Designing a minibinder against archaeal prefoldin subunit beta

The target is prefoldin subunit beta, from Archaea.

Target sequence: MSSENNLNIEELQLIEQNLQNLLLQKQNFQTQLLENEKAMEELKPGSVVYKIVGNLMIKSDAEDIKKDLKSKDEMLNIRIKNIEKQEEILKEKAMKKQSNVLSQISKERSKK

Starting binder sequence: SRRLVAFFDESSFESAKRFIRAAYELAKREGIPEVRLIYHAEGADDPEFRRRVRAEVAKYSPDIDMKVLFVPQ

A model of the two together, with the target as the first chain:
């Protein structure tokens, strides 16, 4: 009884730690998304674009670079969406374990 | 107005200094008044690296409108 409740409480603490870690990862991807969108905004019509490869500045096609940045934008949105799904799963798991702990407390109190 | 956009994948500050200078010299040679440096590199999210790069870019103002953006990989 008491040791099962201690295990459930420890699992809830682990879930909370994992949710905090997911929040930090999501914030990092959201920052990257904003930075990527700012980079796309800098590619105005008529921009002269170069890529640095080794020690060389190589003239590049702005539309190819935009395509690459748009692909990263889509990938970042997918990663954020996946984190939000993982958050939902963990929140549901935590609610279920919290309900079990409350049920056990209620049963112990009614025996007394 | 014309804008030079240069993409960097180097995370070393000494390499960054070299390429900032190279972008500046290219823009001056071509008569391009605006430079935008985009760091798309692993480690580009390091606050100390960002601060040092911004300080280096600032040395070229007001001679040229040069700014830097960081897009970590």
């Amino acid at each position: 009884m008491s040791s099962e409740n201690n295990l459930n409480i420890e699992e809830l603490q682990l879930i909370e730690q994992n949710l905090q870690n997911l929040l930090l990862q999501k914030q990092n991807f959201q920052t990257q998304l904003l930075e990527n969108e700012k980079a796309m905004e800098e590619l105005k019509p008529g921009s002269v674009v170069y890529k640095i490869v080794g020690n060389l500045m190589i003239k590049s096609d702005a539309e190819d670079i935009k395509k690459d940045l748009k692909s990263k934008d889509e990938m970042l949105n997918i990663r954020i969406k996946n984190i939000e799904k993982q958050e939902e799963i963990l929140k549901e798991k935590a609610m279920k374990k919290q309900s079990n702990v409350l049920s056990q407390i209620s049963k112990e109190r009614s025996k007394k | 107005s014309r804008r030079l956009v240069a993409f960097f994948d180097e995370s070393s500050f000494e390499s960054a200094k070299r390429f900032i200078r190279a972008a500046y010299e290219l823009a001056k040679r071509e008569g391009i008044p605006e430079v935008r440096l985009i760091y798309h590199a692993e480690g580009a999210d390091d606050p100390e690296f960002r601060r040092r790069v911004r300080a280096e870019v600032a040395k070229y103002s007001p001679d040229i409108d040069m700014k830097v953006l960081f897009v970590p990989q």

All structures and binding outcomes here come from prediction, and none from measurement.

1. In the H40F variant, predicted binding is about as strong as in the template, meaning the best design so far, here the starting binder. On the binder's second strand, histidine only grazes target K72, whereas phenylalanine packs against target L69. The hydrophobic pairing is reasonable but brings no clear gain, so the template stays.

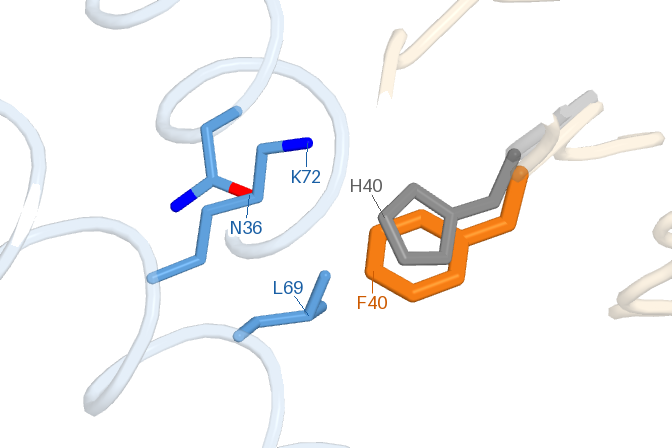
H40F near target N36, L69 and K72, with the old side chain gray, the new one orange and target residues blue. The close-ups each come from a single predicted structure, whose polar contacts are dashed; the text counts only contacts that most of the models share.

2. As far as predicted binding goes, M66A is beneficial. Neither methionine nor alanine at this third-strand position makes steady contact with the target. Elsewhere, binder F19 gains packing on target L56 and M57, while binder F7 leaves target L43 and V49. The benefit is presumably indirect, perhaps a change in how the binder settles. M66A enters the template.

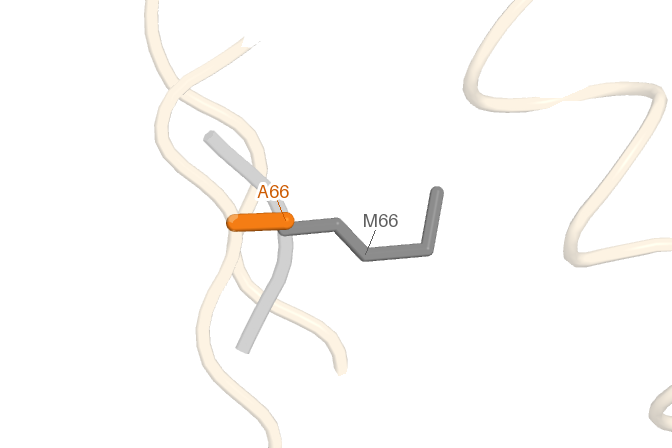
M66A, with no target residue close enough to be drawn.

3. The computed effect of A6R+P72G on binding is a large reduction. In the template, first-strand A6 lies lightly against target Y50 and I52, and loop residue P72 forms a backbone hydrogen bond to target K72. The variant cannot be placed on the target with confidence, so its contacts are unknown. A long, charged arginine may suit that hydrophobic surface poorly, and glycine may loosen the loop. Both swaps are dropped.

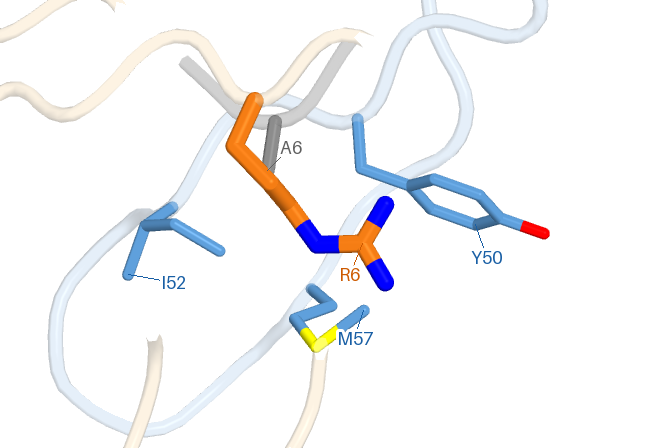
A6R beside target Y50, I52 and M57.

4. F7D+S15F is predicted to lower affinity and is discarded. Aspartate keeps the first strand's backbone hydrogen bonds to target Y50 and I52 and still meets K51 and I65, but loses target L69. On the first helix, phenylalanine gives up serine's light touch on target I52 and G54, and binder R18 loses its hydrogen bond to target N55. Either a charge beside I65 or added bulk on the helix could be responsible.

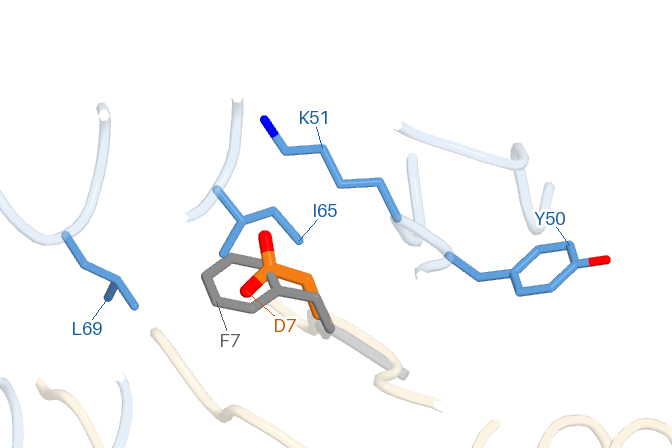
F7D among target Y50, K51, I65 and L69.

5. The S15R variant is expected to associate with the target less readily than the template, and is set aside. Arginine merely brushes target N55, while binder F19 loses target L56 and M57 and binder V71 loses target N36. Both large replacements for S15 appear in weaker variants, suggesting that a small residue lets this helix sit better.

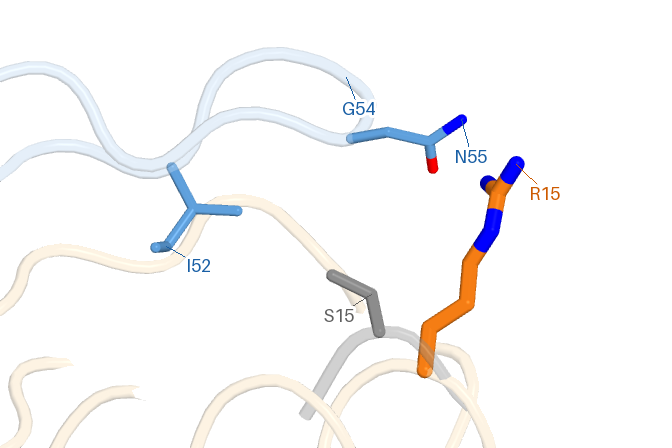
S15R near target I52, G54 and N55.

6. In the R2A+F8Y variant, the modelled interaction is weaker than in the template, which is retained. Position 2, in the opening loop, has little target contact with either side chain. On the first strand, tyrosine packs on target I52 as phenylalanine does, although its hydroxyl adds polarity. Binder F19 again loses target L56 and M57, but the local contacts do not explain the decline.

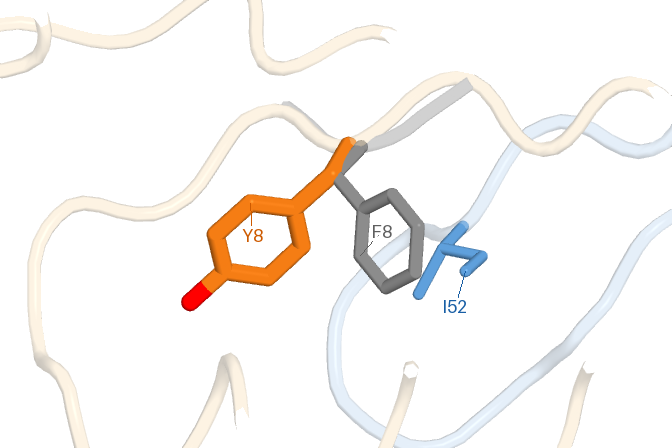
F8Y beside target I52.

7. For predicted binding, V5T+R50M is strongly detrimental, and neither swap is kept. First-strand V5 packs on target L43 and V49. Threonine has a similar shape and preserves the backbone pairing with target V48 and Y50, but it loses V49 and brings a hydroxyl to a hydrophobic patch. On the second helix, methionine removes the salt bridge from R50 to target E35. The two costs cannot be separated here.

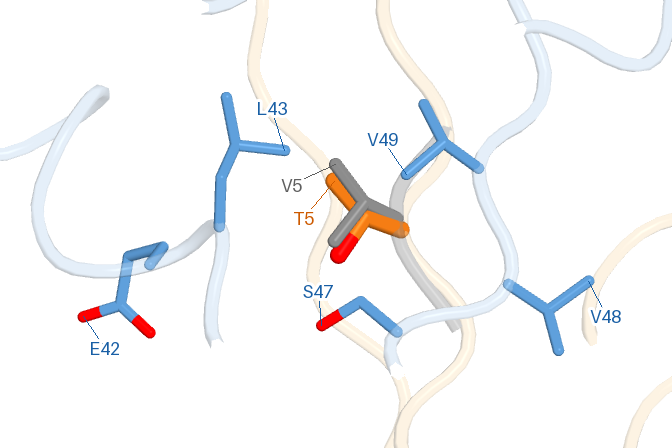
V5T among target E42, L43, S47, V48 and V49.

8. The predicted effect of L4Y+D9E+I38V is a reduction in binding, so the template stands. First-strand Y4 adds target V48 to leucine's contact with Y50, and loop residue E9 gains a salt bridge to target K51. On the second strand, however, the shorter V38 scarcely reaches target A39, against which isoleucine packs. That lost packing may matter, and the added contacts evidently do not guarantee a better design.

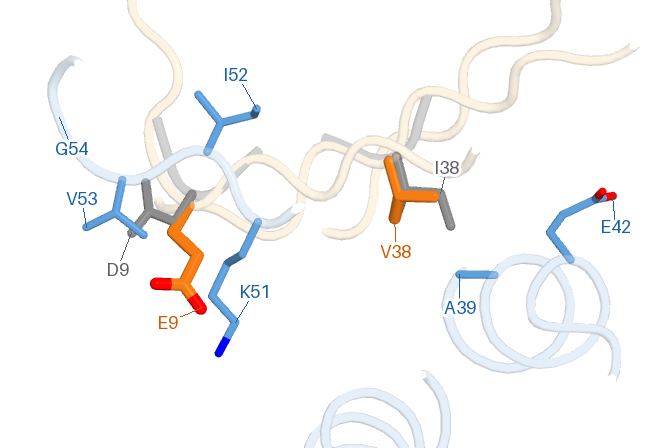
D9E and I38V with target A39, E42, K51, I52, V53 and G54.

9. R18K is computed to be affinity-neutral and is not adopted. Arginine and lysine both donate a hydrogen bond from the first helix to target N55, so either long, basic side chain appears adequate.

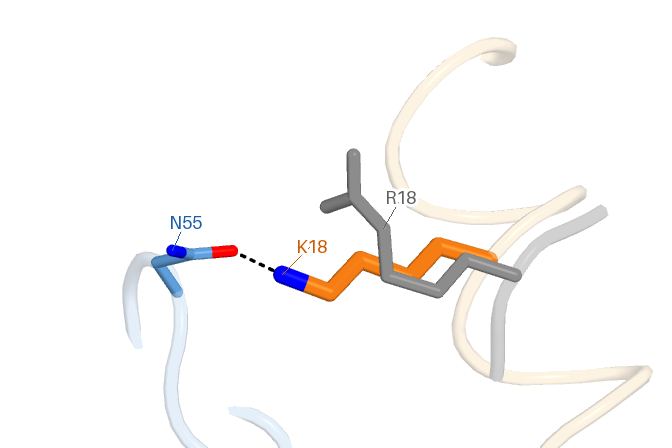
R18K beside target N55.

10. The E10Y+R36E+L69Y variant is predicted to bind less readily than the template, and is dropped. Y10 makes only glancing contact from its loop. Third-strand Y69 adds target A39 to leucine's packing on K38 and E42. On the second strand, R36E replaces a salt bridge to target E42 with two neighboring negative charges. Repulsion is a plausible cause, though that swap is not tested alone.

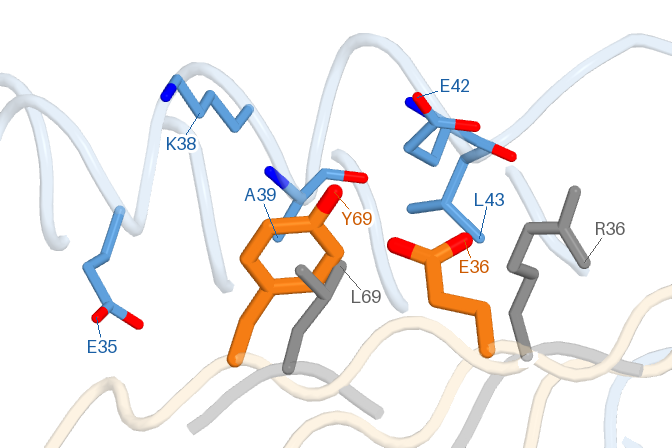
L69Y and R36E with target E35, K38, A39, E42 and L43.

11. In the Q73L variant, predicted binding roughly matches the template, which is unchanged. The binder's terminal residue only skims target K72 as either glutamine or leucine, so the added hydrophobicity seems to have little surface to work on.

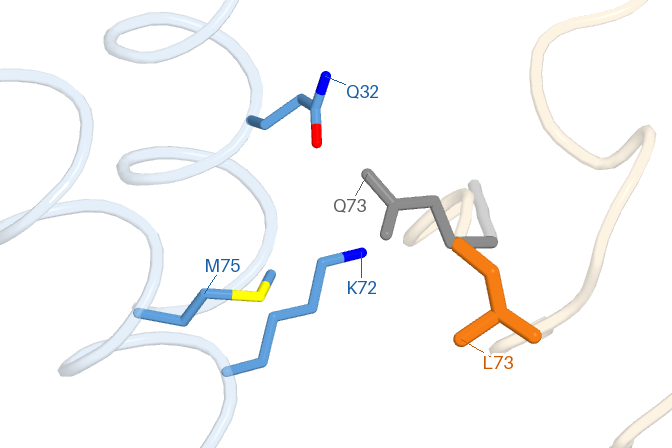
Q73L near target Q32, K72 and M75.

12. As far as modelled binding goes, F7M+F19S+L26E is neutral, and it is not carried forward. M7 keeps the backbone pairing and packing on target I65 but loses K51 and L69. On the first helix, S19 surrenders phenylalanine's packing on target I52, N55, L56 and M57. Further along, E26 retains leucine's contact with target Y50, adds a hydrogen bond to it and reaches M57, as binder A22 now does. These gains may offset the losses, and F19 is apparently not indispensable.

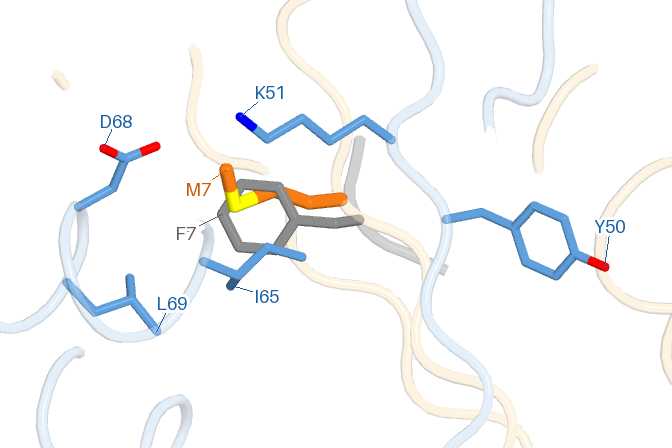
F7M among target Y50, K51, I65, D68 and L69.

13. The computed effect of L4W+V5M+F19L on binding is a sharp reduction, and the variant is discarded. W4 adds target V48 and M5 adds target E42, while L19 keeps only target I52. Since variant 12 tolerates a greater loss at position 19, suspicion falls partly on the strand. Tryptophan may crowd it, or methionine may support it less well than a beta-branched valine does. The contacts alone do not settle this.

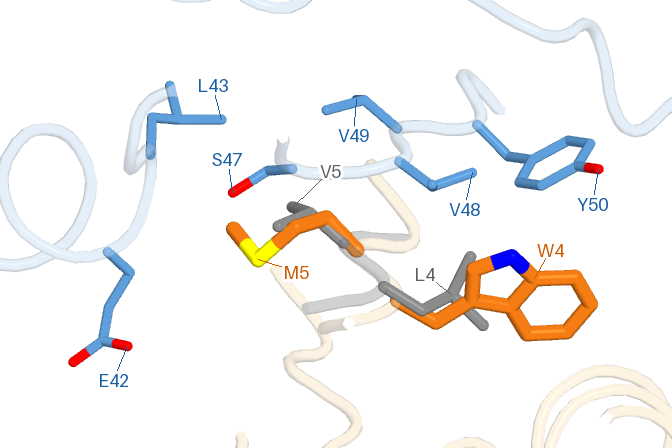
V5M and L4W with target E42, L43, S47, V48, V49 and Y50.

14. I38M+P72S is predicted to reduce affinity and is not kept. M38 packs on target E42 as well as A39. S72 meets target Q32 but loses proline's backbone hydrogen bond to target K72, which bonds to binder H40 instead. Binder F19 also leaves target L56 and M57. Both replacements for P72 occur in weaker variants, hinting that its rigidity helps, although neither is tested alone.

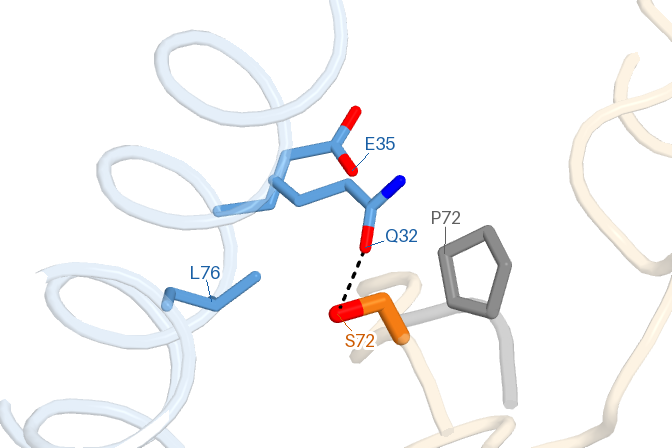
P72S near target Q32, E35 and L76.

15. The D9F variant is expected to associate about as readily as the template, which stays. Phenylalanine keeps this loop's backbone bond to target I52 and adds packing on target K51, V53 and I65. Binder F7 loses K51, however, so the new ring may partly take over a neighbor's role.

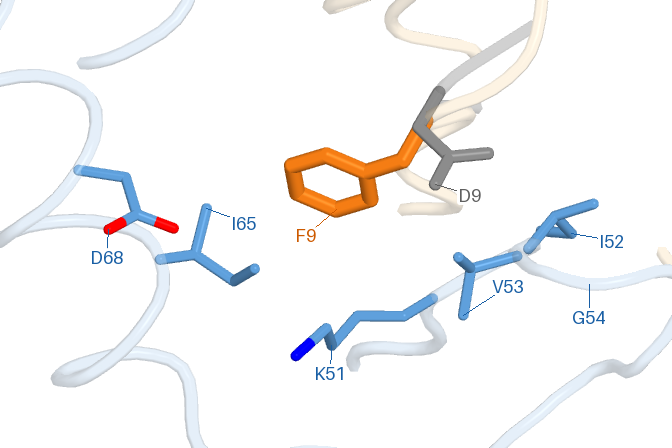
D9F among target K51, I52, V53, G54, I65 and D68.

16. In the V5I+L69Y variant, predicted binding is stronger than in the template. Isoleucine keeps valine's branching, backbone pairing and packing on target L43 and V49, and also reaches E42. Y69 extends leucine's packing to target E35 and A39 and hydrogen-bonds to E42, using both ring and hydroxyl. Binder F70 gains a backbone hydrogen bond to target E35, while the R50 salt bridge disappears and so seems dispensable. The credit cannot be divided, and both swaps enter the template.

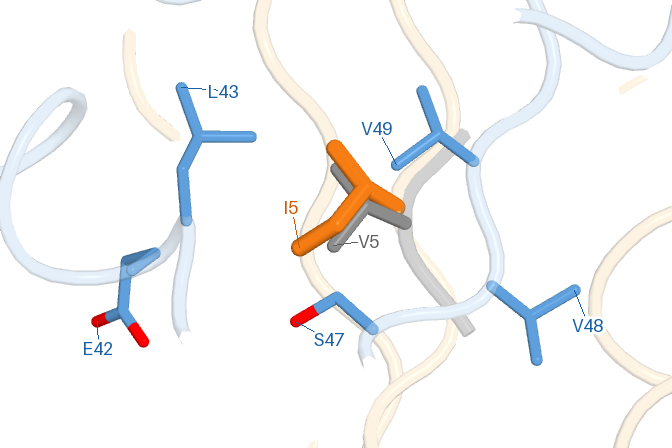
V5I among target E42, L43, S47, V48 and V49.

17. For predicted binding, I5R+E10L is highly detrimental, and it is dropped. Loop residue L10 has little contact, like the glutamate it replaces. R5 forms a salt bridge to target E42 but loses packing on L43 and the backbone pairing with V48. It also takes over the hydrogen bond that binder R3 makes to that glutamate's backbone. The new charge probably fails to repay the disruption of this hydrophobic site.

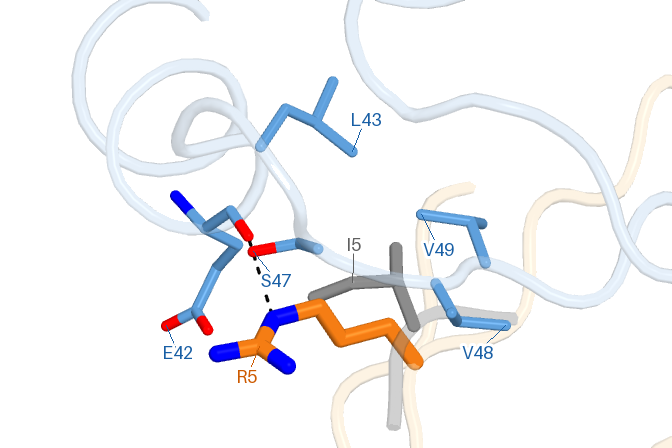
I5R among target E42, L43, S47, V48 and V49.

18. The modelled effect of F70W on binding is neutral, leaving the template as it is. This third-strand position hydrogen-bonds to target E35 through its backbone, which either aromatic residue can do. The larger ring finds no packing of its own on the target.

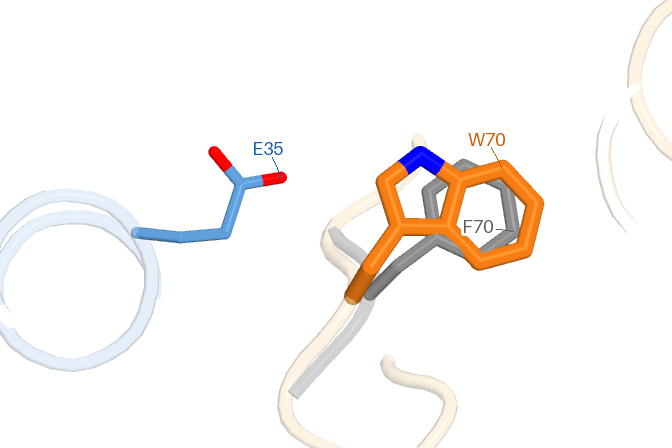
F70W beside target E35.

19. A6I+A22I+H40F is predicted to enhance affinity, and becomes the template. All three positions go from marginal contact to packing: first-strand I6 on target Y50 and I52, first-helix I22 on target M57, and F40 on target D68, L69 and K72. Larger nonpolar side chains appear to fill spare room, outweighing the contacts lost between binder F7 and target L69 and between binder F19 and target L56. H40F alone is neutral in variant 1, which points toward the isoleucines or the combination, although the template has since changed.

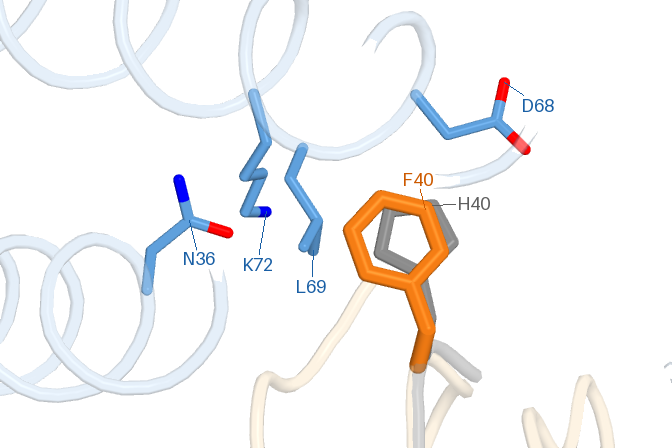
H40F among target N36, D68, L69 and K72.

The best design overall is variant 19, which carries V5I+A6I+A22I+H40F+M66A+L69Y. It is predicted to bind far better than the starting binder, with a confidently modelled interface.

Final binder sequence: SRRLIIFFDESSFESAKRFIRIAYELAKREGIPEVRLIYFAEGADDPEFRRRVRAEVAKYSPDIDAKVYFVPQ

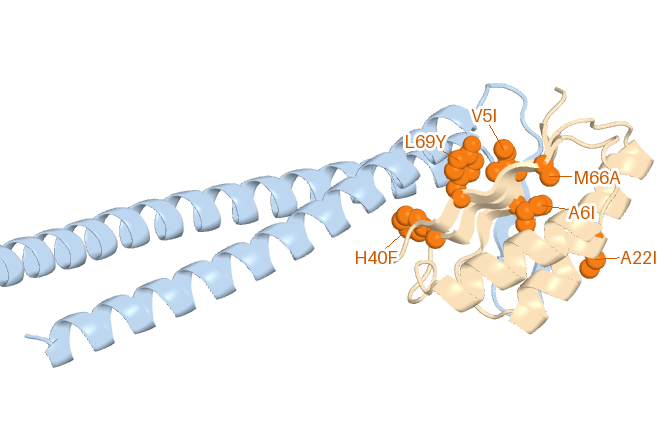
The whole final complex, with the target pale blue, the binder pale orange and side chains that differ from the start as orange spheres.

The predictions favor a binder strand whose residues 3, 5 and 7 pair through the backbone with target V48, Y50 and I52. Position 5 does best with a beta-branched hydrophobic side chain against target L43 and V49. Nonpolar residues at 4, 6 and 8 cover target V48, Y50 and I52, while phenylalanine or perhaps methionine at 7 meets I65. From the first helix, F19 and I22 cover target M57, though F19 can be given up alongside other swaps.

On the target's helices, the predictions favor R3 and R36 as salt-bridge partners for E42, with Y69 adding packing and a hydrogen bond. Binder I38 rests on target A39, F40 lies against target D68, L69 and K72, and P72 supplies a backbone bond to K72. Alanine is preferred to methionine at 66, away from direct contact.

The predictions disfavor threonine, methionine or arginine at 5, charge at 6 or 7, bulk at 15, an acid at 36 and the replacement of I38 or P72. Of these, only S15R is tested alone, so the rest are inferences from combined swaps.